Q: What surface does this nanobody cover on its target, a bacterial protein containing a family 25 carbohydrate-binding module?

The target: MATVSFSSDWSHQQNGDIRSGERMRIEYATERLPHHRAERYGQRAWSILVHLRFHPSLQGGTGDVSSGACEVDVPANTSQIELWFHNTDHTGGSSWDSRYGQNYWLDVKTAG

The starting nanobody: EVQLVESGGGLVQAGGSLRLSCVASGINIKGYVLAWYRQPPGNERDWVATIIFSLTYYADSVKGRFTVSRDNAKNTLYLQMNSLEPEDTATYYCWDYHDRIWGQGTLVTVSS

A model of the two together, with the target as the first chain:
């Protein structure tokens, strides 16, 4: 399973090929988005979410990386993945990790 | 193209109810993170409610009175507003965190 890791030093690295029709793993250092850490009644009240757009179909995906990682499905007929992150305190506050609106782009190979 | 179209706004007396709808086109909203915001006259846009997967979150000012929901089969986001108060007067917008787009808005006026 391919893994893309977004590290605390603001770099990212890919291990393995991302393939259409398969799953991939996204690892995210949560200190990249350190704000909006709410707690309510002793419970975590915040999330960090990855948003994905699969090209060329323009299908969307969402993953929860609040624990530091998630796995997502890569649809068939995908040749590139556009992705970005945001956090939320579930009260409308948000910060974004999107490379100033350019987002992150990953190449996808055919299965097999 | 991705479009969000709100409807259901109108004039209502204090204590009344309305249900707002936001119909999406050009996307399948299943798995999306969606929200309602409102802009009172002469003020900034304020967060109202968010739906993330099956979880819902509300601004304190509307908690217990408003309910956000979605119907994936109709590709529609809803906001049920009960016990309306004059301070709920605003233009209500749906927001798509995935595509980072707004709808056109629907005006709700609550008379005292």
């Amino acid at each position: 399973m391919a893994t893309v890791s977004f590290s605390s030093d603001w770099s990212h690295q890919q291990n393995g090929d991302i393939r259409s029709g398969e799953r991939m793993r996204i690892e995210y250092a949560t200190e990249r988005l350190p704000h909006h850490r709410a707690e309510r009644y002793g419970q975590r009240a915040w999330s960090i979410l990855v948003h994905l757009r699969f090209h060329p179909s323009l299908q969307g995906g969402t993953g929860d990386v609040s624990s530091g990682a998630c796995e997502v499905d890569v649809p068939a007929n995908t040749s590139q993945i556009e992705l970005w992150f945001h956090n939320t305190d579930h009260t409308g506050g948000s910060s974004w990790d999107s490379r100033y609106g350019q987002n992150y782009w990953l190449d996808v190979k055919t299965a097999g | 193209e991705v479009q969000l179209v709100e409807s259901g706004g109108g004039l209502v007396q204090a204590g009344g109810s309305l249900r707002l709808s936001c119909v999406a086109s050009g996307i399948n909203i299943k798995g999306y993170v969606l929200a309602w915001y409102r802009q009172p006259p002469g003020n900034e846009r304020d967060w109202v409610a968010t739906i993330i997967f099956s979880l819902t979150y509300y601004a304190d000012s509307v908690k217990g009175r408003f309910t956000v929901s979605r119907d994936n089969a109709k590709n529609t986001l809803y906001l049920q507003m009960n016990s309306l108060e004059p301070e709920d007067t605003a233009t209500y917008y749906c927001w798509d965190y995935h595509d980072r787009i707004w709808g056109q808005g629907t005006l709700v006026t609550v008379s005292s």

A: The modeled site is a patch of beta strands and neighboring loops, though the starting nanobody has no reliable placement on it. Every structure and binding effect here is computed, and none has been tested experimentally. Substitutions are always in the nanobody, and numbering runs sequentially along each chain, without an antibody scheme.

Q: Should the CDR3 mutant Asp99Thr with Arg100Asn be considered a gain-of-binding variant?

A: No, it is predicted to lose binding. Two charged residues become neutral, but neither version docks convincingly, so contacts cannot explain why.

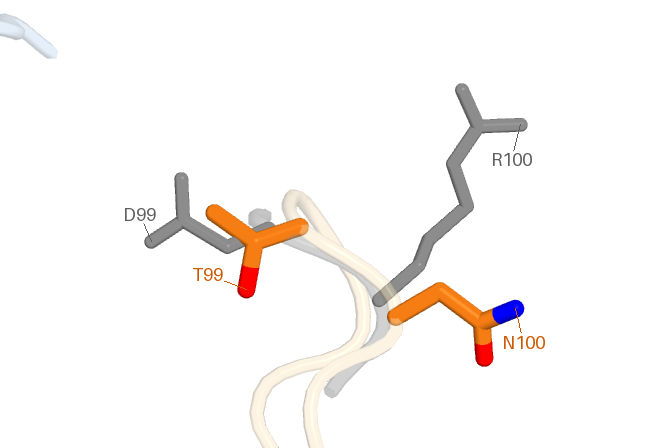
Asp99Thr and Arg100Asn, with old side chains gray and new ones orange; target residues, blue in these close-ups, are too distant to appear here. Only one of the repeated predictions is pictured each time, with dashes for its possible hydrogen bonds; a bond that most other predictions lack is treated as absent in the text.

Q: How would His98Asn, in CDR3, change the interaction?

A: It is predicted to strengthen it greatly. The nanobody now settles into a defined position, with Asn98 hydrogen-bonding to target Thr62 and the backbone of target Gly61. The compact amide probably suits this polar strand better than a histidine ring. This mutant becomes the parent sequence.

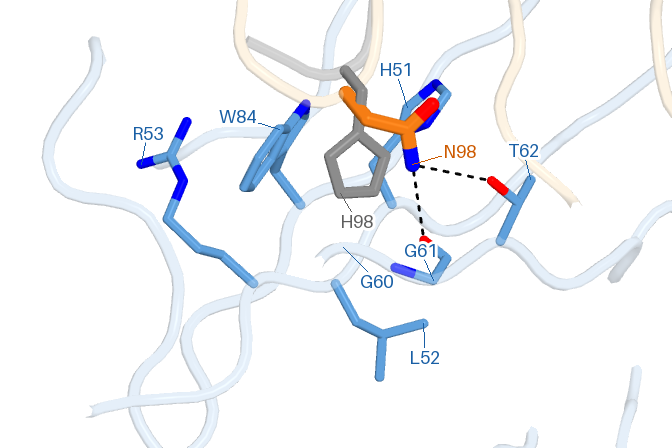
His98Asn beside target His51, Arg53, Gly61 and Thr62.

Q: Would Ile52Val with Asp99Arg strengthen the grip?

A: No, the predicted grip is far weaker, with no dependable docking. In the parent sequence, CDR2's Ile52 rests against target Leu49, and Asp99 grazes target Arg53 and Leu58. Valine may shorten a hydrophobic contact, and arginine may repel Arg53.

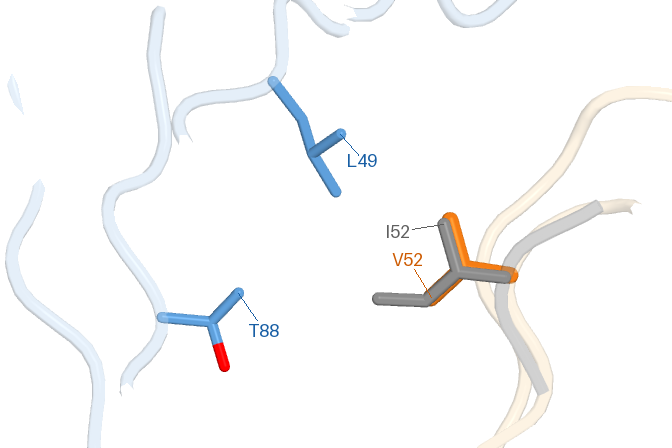
Ile52Val, overlaid on the parent sequence's pose, with target Leu49 and Thr88.

Q: Could Tyr97His with Asn98Gly boost affinity?

A: No, the prediction is reduced binding. Tyr97 lies against target His86 and Trp96, while histidine keeps only His86. Gly98 gives up the bonds to target Gly61 and Thr62 for a backbone bond to Trp84. The nanobody shifts, and CDR1 trades its bonds to target Gln59 and Thr62 for contacts with Gly60 and His51, apparently a poor exchange.

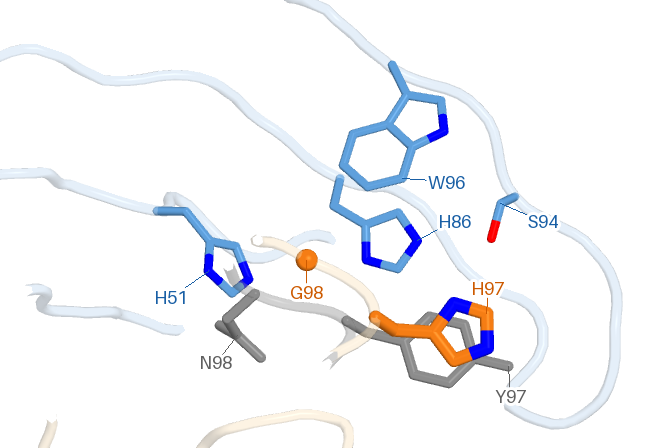
Tyr97His and Asn98Gly, with the old binder overlaid on the new pose, near target His51, His86 and Trp96.

Q: What is your best estimate for Asn28Ser with Tyr32Phe in CDR1: stronger, weaker or unchanged?

A: Much weaker, by this estimate. Residue 28 loses its backbone bond to target Gln59. Phe32 still covers target Gly60 but, lacking the hydroxyl, drops tyrosine's bonds to Gln59 and the Gly60 backbone. A new salt bridge from the nanobody's Asp99 to target Arg53 does not seem to compensate.

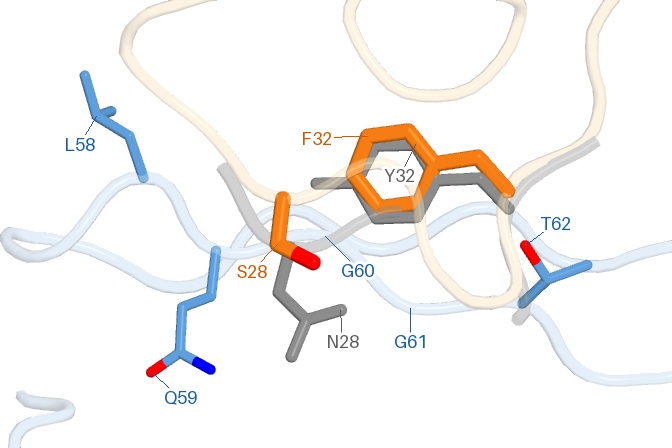
Asn28Ser and Tyr32Phe beside target Gln59, Gly60 and Gly61.

Q: Is Gly31Gln with Asp99Trp a gain-of-binding mutant?

A: No, a large loss is predicted. Gln31 keeps glycine's backbone bond to target Thr62, and Trp99 presses on target Arg53 and Leu58, which aspartate only brushes. But the nanobody's Asn28 and Tyr32 both lose their bonds to target Gln59, which may outweigh the added packing.

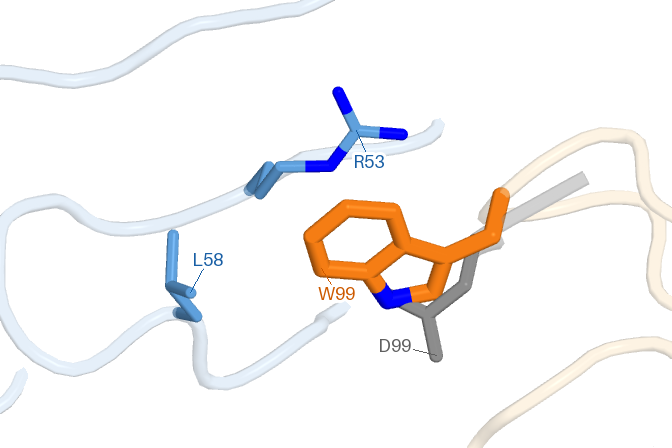
Asp99Trp with target Arg53 and Leu58.

Q: How would Phe53Asn with Tyr57Leu, in CDR2, affect the interaction?

A: It would weaken it sharply in the model, leaving no clear binding position. Phe53 normally lies over target Thr62 and Gly63, and Tyr57 against target His90. Flat rings plausibly suit these surfaces, but both go at once, so neither loss is isolated.

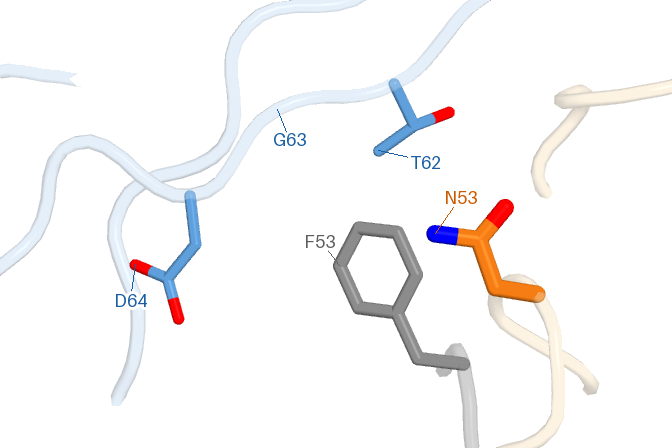
Phe53Asn near target Thr62, Gly63 and Asp64.

Q: Would Phe53Tyr with Asp99Leu tighten the hold?

A: No, the modeled hold is far weaker and the placement uncertain. Tyrosine adds a hydroxyl to the ring covering target Thr62 and Gly63, while leucine removes a negative charge near target Arg53. Either could be responsible.

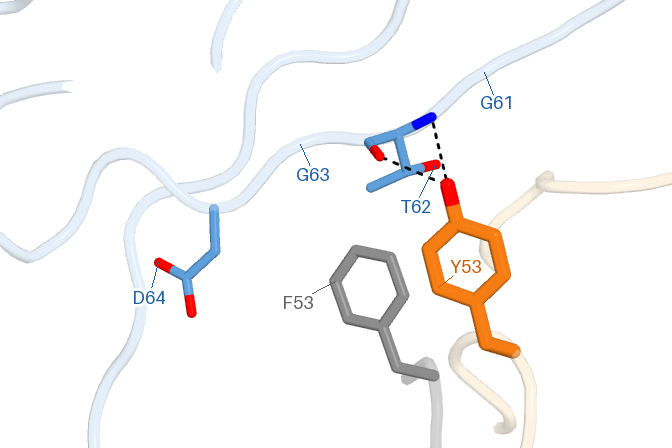
Phe53Tyr alongside target Gly61, Thr62, Gly63 and Asp64.

Q: Could Gly31His with Tyr57Leu boost binding?

A: No, binding is expected to fall steeply. His31 keeps the backbone bond to target Thr62, and Leu57 still meets target His90. However, the nanobody's Asn28 and Tyr32 lose their bonds to target Gln59, Tyr32 also loses its bond to Gly60, and the nanobody's Lys63 approaches the like-charged target Arg40. The damage seems to lie away from the substitutions themselves.

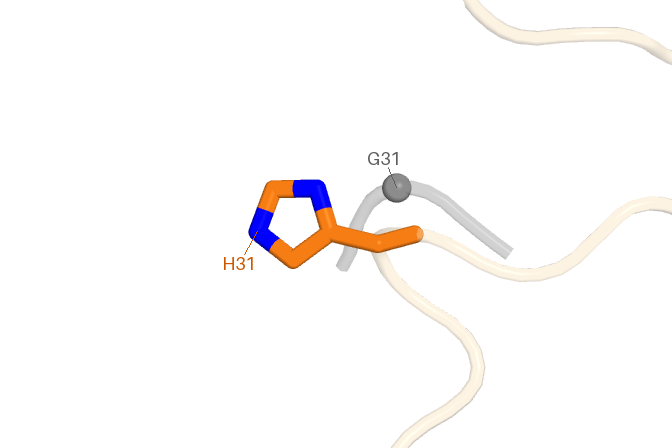
Gly31His, with no target residue near enough to draw.

Q: Does Gly31Glu alone strengthen, weaken or preserve binding?

A: It weakens it greatly, by this estimate. The backbone bond to target Thr62 survives, and CDR3 gains contacts with target His51, Arg53 and Trp96, yet Asn28 and Tyr32 again let go of target Gln59. A change at position 31 can apparently unsettle its CDR1 neighbors.

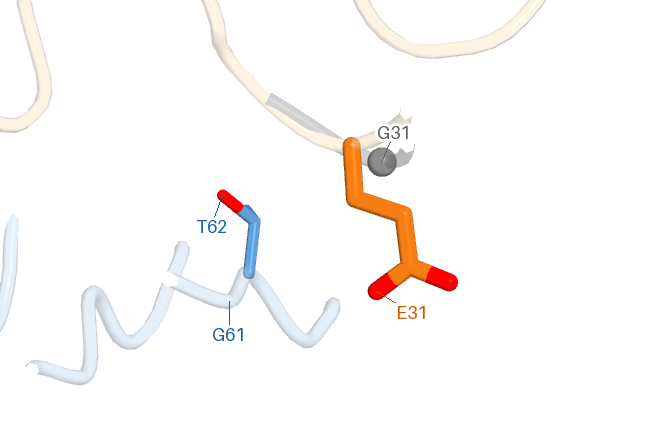
Gly31Glu beside target Gly61 and Thr62.

Q: Should Ile27Phe with Val33Pro count as a gain of binding?

A: No, the model predicts a heavy loss and cannot place the mutant reliably. Ile27 only skims target Leu58 and Gln59, whereas Val33 sits against target His51. Phenylalanine adds bulk and proline constrains the backbone, so either might distort CDR1.

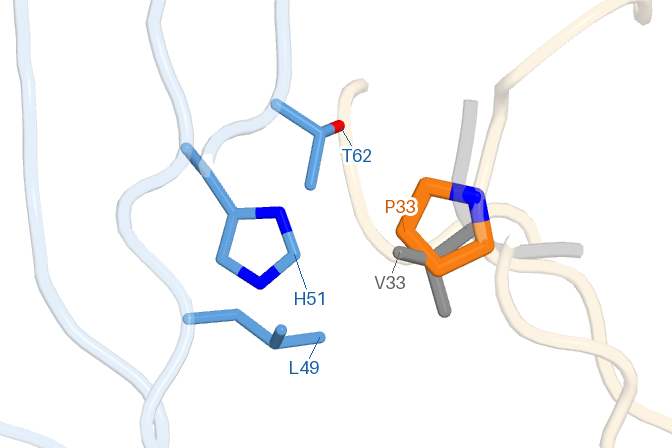
Val33Pro near target Leu49, His51 and Thr62.

Q: What would Tyr32Pro with Ile52Leu do to the interaction?

A: It is predicted to weaken it severely, with no settled pose. Proline lacks the ring and hydroxyl that Tyr32 offers target Gln59 and Gly60, and leucine reshapes the side chain that meets target Leu49. Losing tyrosine looks costlier, though the pair cannot establish that.

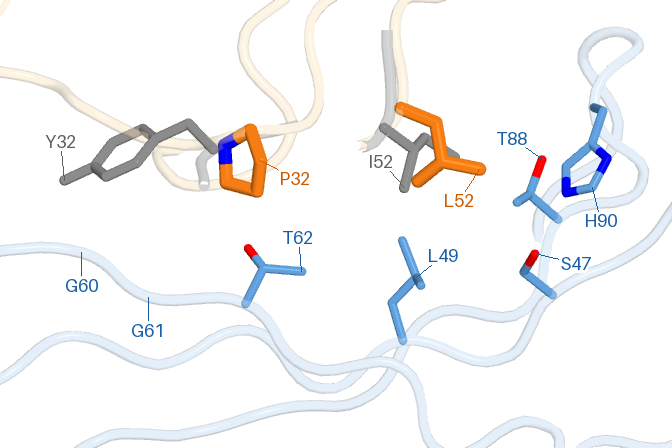
Tyr32Pro and Ile52Leu, with target residues including Leu49, Gly60 and Thr62.

Q: Would Gly31Ala strengthen the grip?

A: No, the computed grip weakens. Ala31 retains the backbone bond to target Thr62, but neighboring Tyr32 loses its bond to target Gln59. That seems to matter more than new CDR3 links to target Arg53 and Asn103.

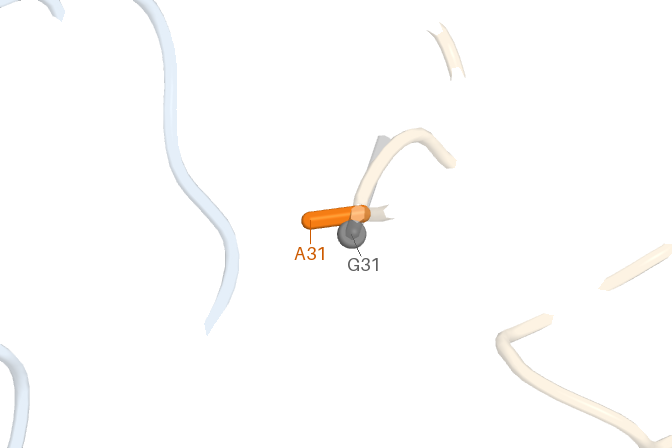
Gly31Ala, with no target residue within drawing range.

Q: Could Gly31Ser raise affinity?

A: No, it likely lowers it, according to the model. The bond to target Thr62 again persists, but this time the nanobody's Asn28 loses its backbone bond to target Gln59. Even a small side chain here can apparently disturb the loop.

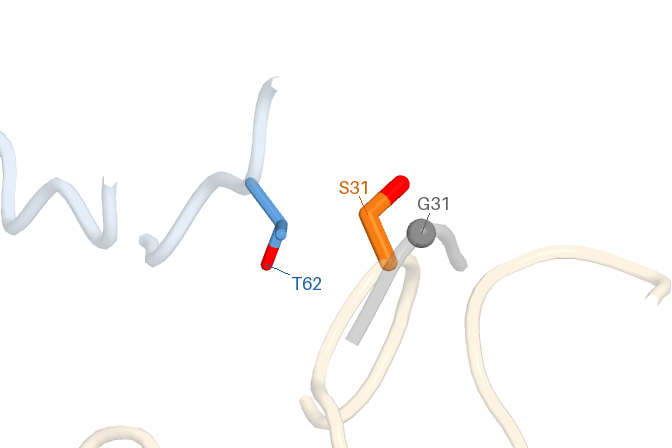
Gly31Ser next to target Thr62.

Q: What is your estimate for Tyr32Thr?

A: Far weaker predicted binding, without a trustworthy pose. Threonine has a hydroxyl, but is probably too short to cover target Gly60 and bond to Gln59 as tyrosine does. This single substitution shows how much the modeled interface depends on Tyr32.

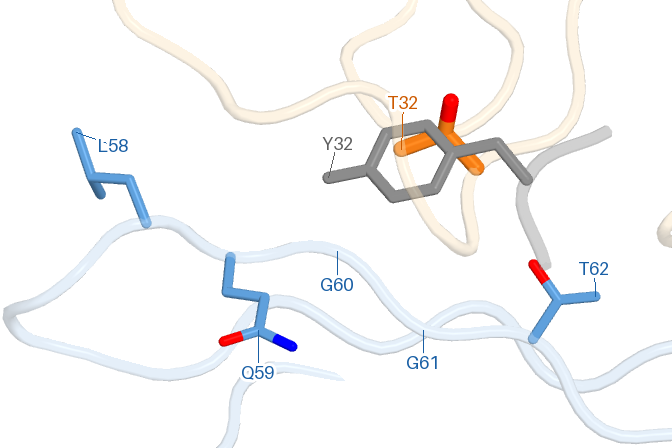
Tyr32Thr facing the target strand from Leu58 to Thr62.

Q: Is Gly31Asn with Arg100Trp a gain-of-binding mutant?

A: Yes, it is predicted to gain binding. Arg100 rests on target Trp84 but sits near the like-charged Arg53. Tryptophan removes that repulsion and packs against target Trp96. Asn31 keeps the backbone bond to target Thr62 and, unlike the other replacements there, costs no bond to Gln59. The aromatic swap is a plausible cause, though neither substitution is tried alone. Both enter the parent sequence.

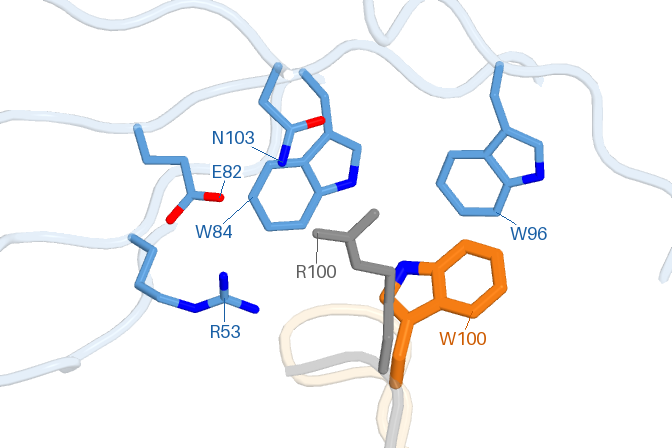
Arg100Trp among target Arg53, Trp84 and Trp96.

Q: How would Asn28Leu with Thr50Leu change the interaction?

A: It would strengthen it, by prediction. Leu28 keeps the bond to target Gln59, which uses the nanobody's backbone and needs no amide side chain. In CDR2, Thr50 has no lasting contact, whereas the longer, nonpolar Leu50 reaches target His90. That packing may explain the gain, and the pair is carried into the parent sequence.

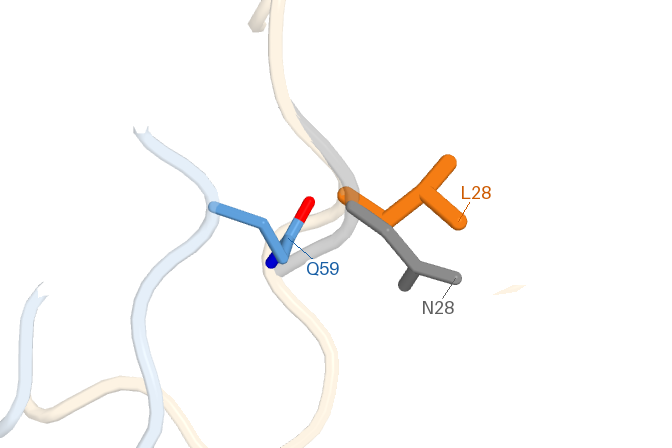
Asn28Leu beside target Gln59.

Q: Would Tyr32Pro with Asn98Asp improve the grip?

A: No, the predicted grip is far weaker, and docking becomes unreliable. Proline removes tyrosine's hold on target Gln59 and Gly60. Asn98 by now bonds to target His51, Thr62 and the Gly61 backbone, and through its own backbone to Arg53. Aspartate cannot donate hydrogen bonds as the amide does, so both substitutions may hurt.

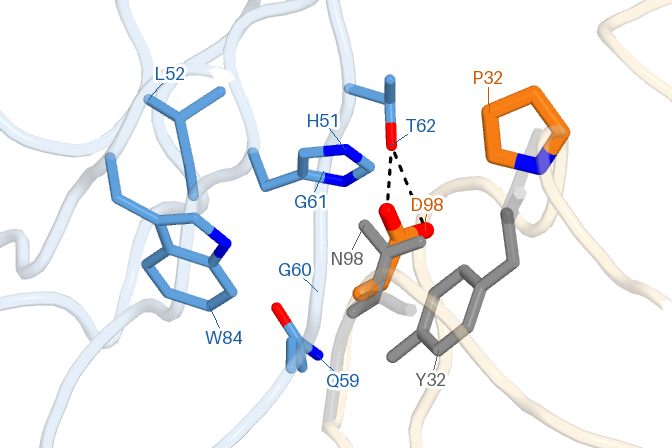
Tyr32Pro and Asn98Asp near target His51, Gln59, Gly60, Gly61 and Thr62.

Q: Which design comes out best overall?

A: The one combining Asn28Leu, Gly31Asn, Thr50Leu, His98Asn and Arg100Trp. It has a confidently modeled interface and is predicted to bind far better than the start.

Its sequence: EVQLVESGGGLVQAGGSLRLSCVASGILIKNYVLAWYRQPPGNERDWVALIIFSLTYYADSVKGRFTVSRDNAKNTLYLQMNSLEPEDTATYYCWDYNDWIWGQGTLVTVSS

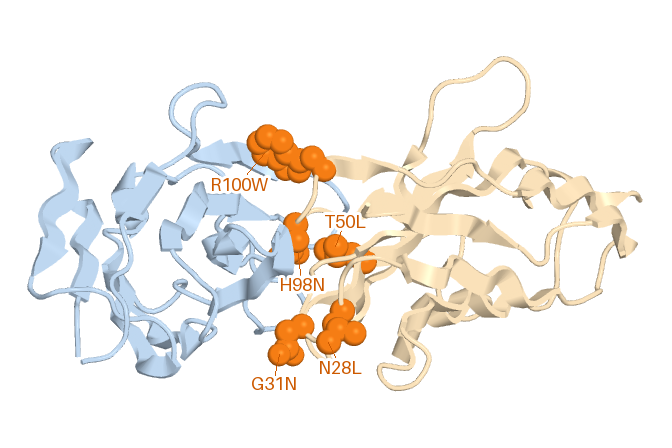
The final complex, with the target pale blue, the nanobody pale orange and side chains that differ from the start as orange spheres.

Q: What does this target want from a binder?

A: The predictions favor hydrogen bonds along the target strand from Gln59 to Thr62. The best-supported needs are a small neutral amide at nanobody position 98 and tyrosine at 32, with backbone bonds from 28 and 31 alongside.

Around these, they favor aromatic and hydrophobic packing. The nanobody's Tyr97 meets target His86 and Trp96, and its Trp100 lies on target Trp84 in the final model. Its framework Trp47, with Leu50 and Tyr57, surrounds the target's His90 loop, while its Val33, Ile52 and Phe53 cover target His51, Leu49 and Thr62 with Gly63, respectively. None of these is tested individually.

They disfavor replacing Tyr32, putting proline in CDR1 and, more tentatively, placing positive charge near target Arg53. At position 31, only glycine and asparagine appear in favored designs. Above all, avoid trading CDR1's bonds to target Gln59 for contacts elsewhere, since every mutant that does so is predicted to bind less well.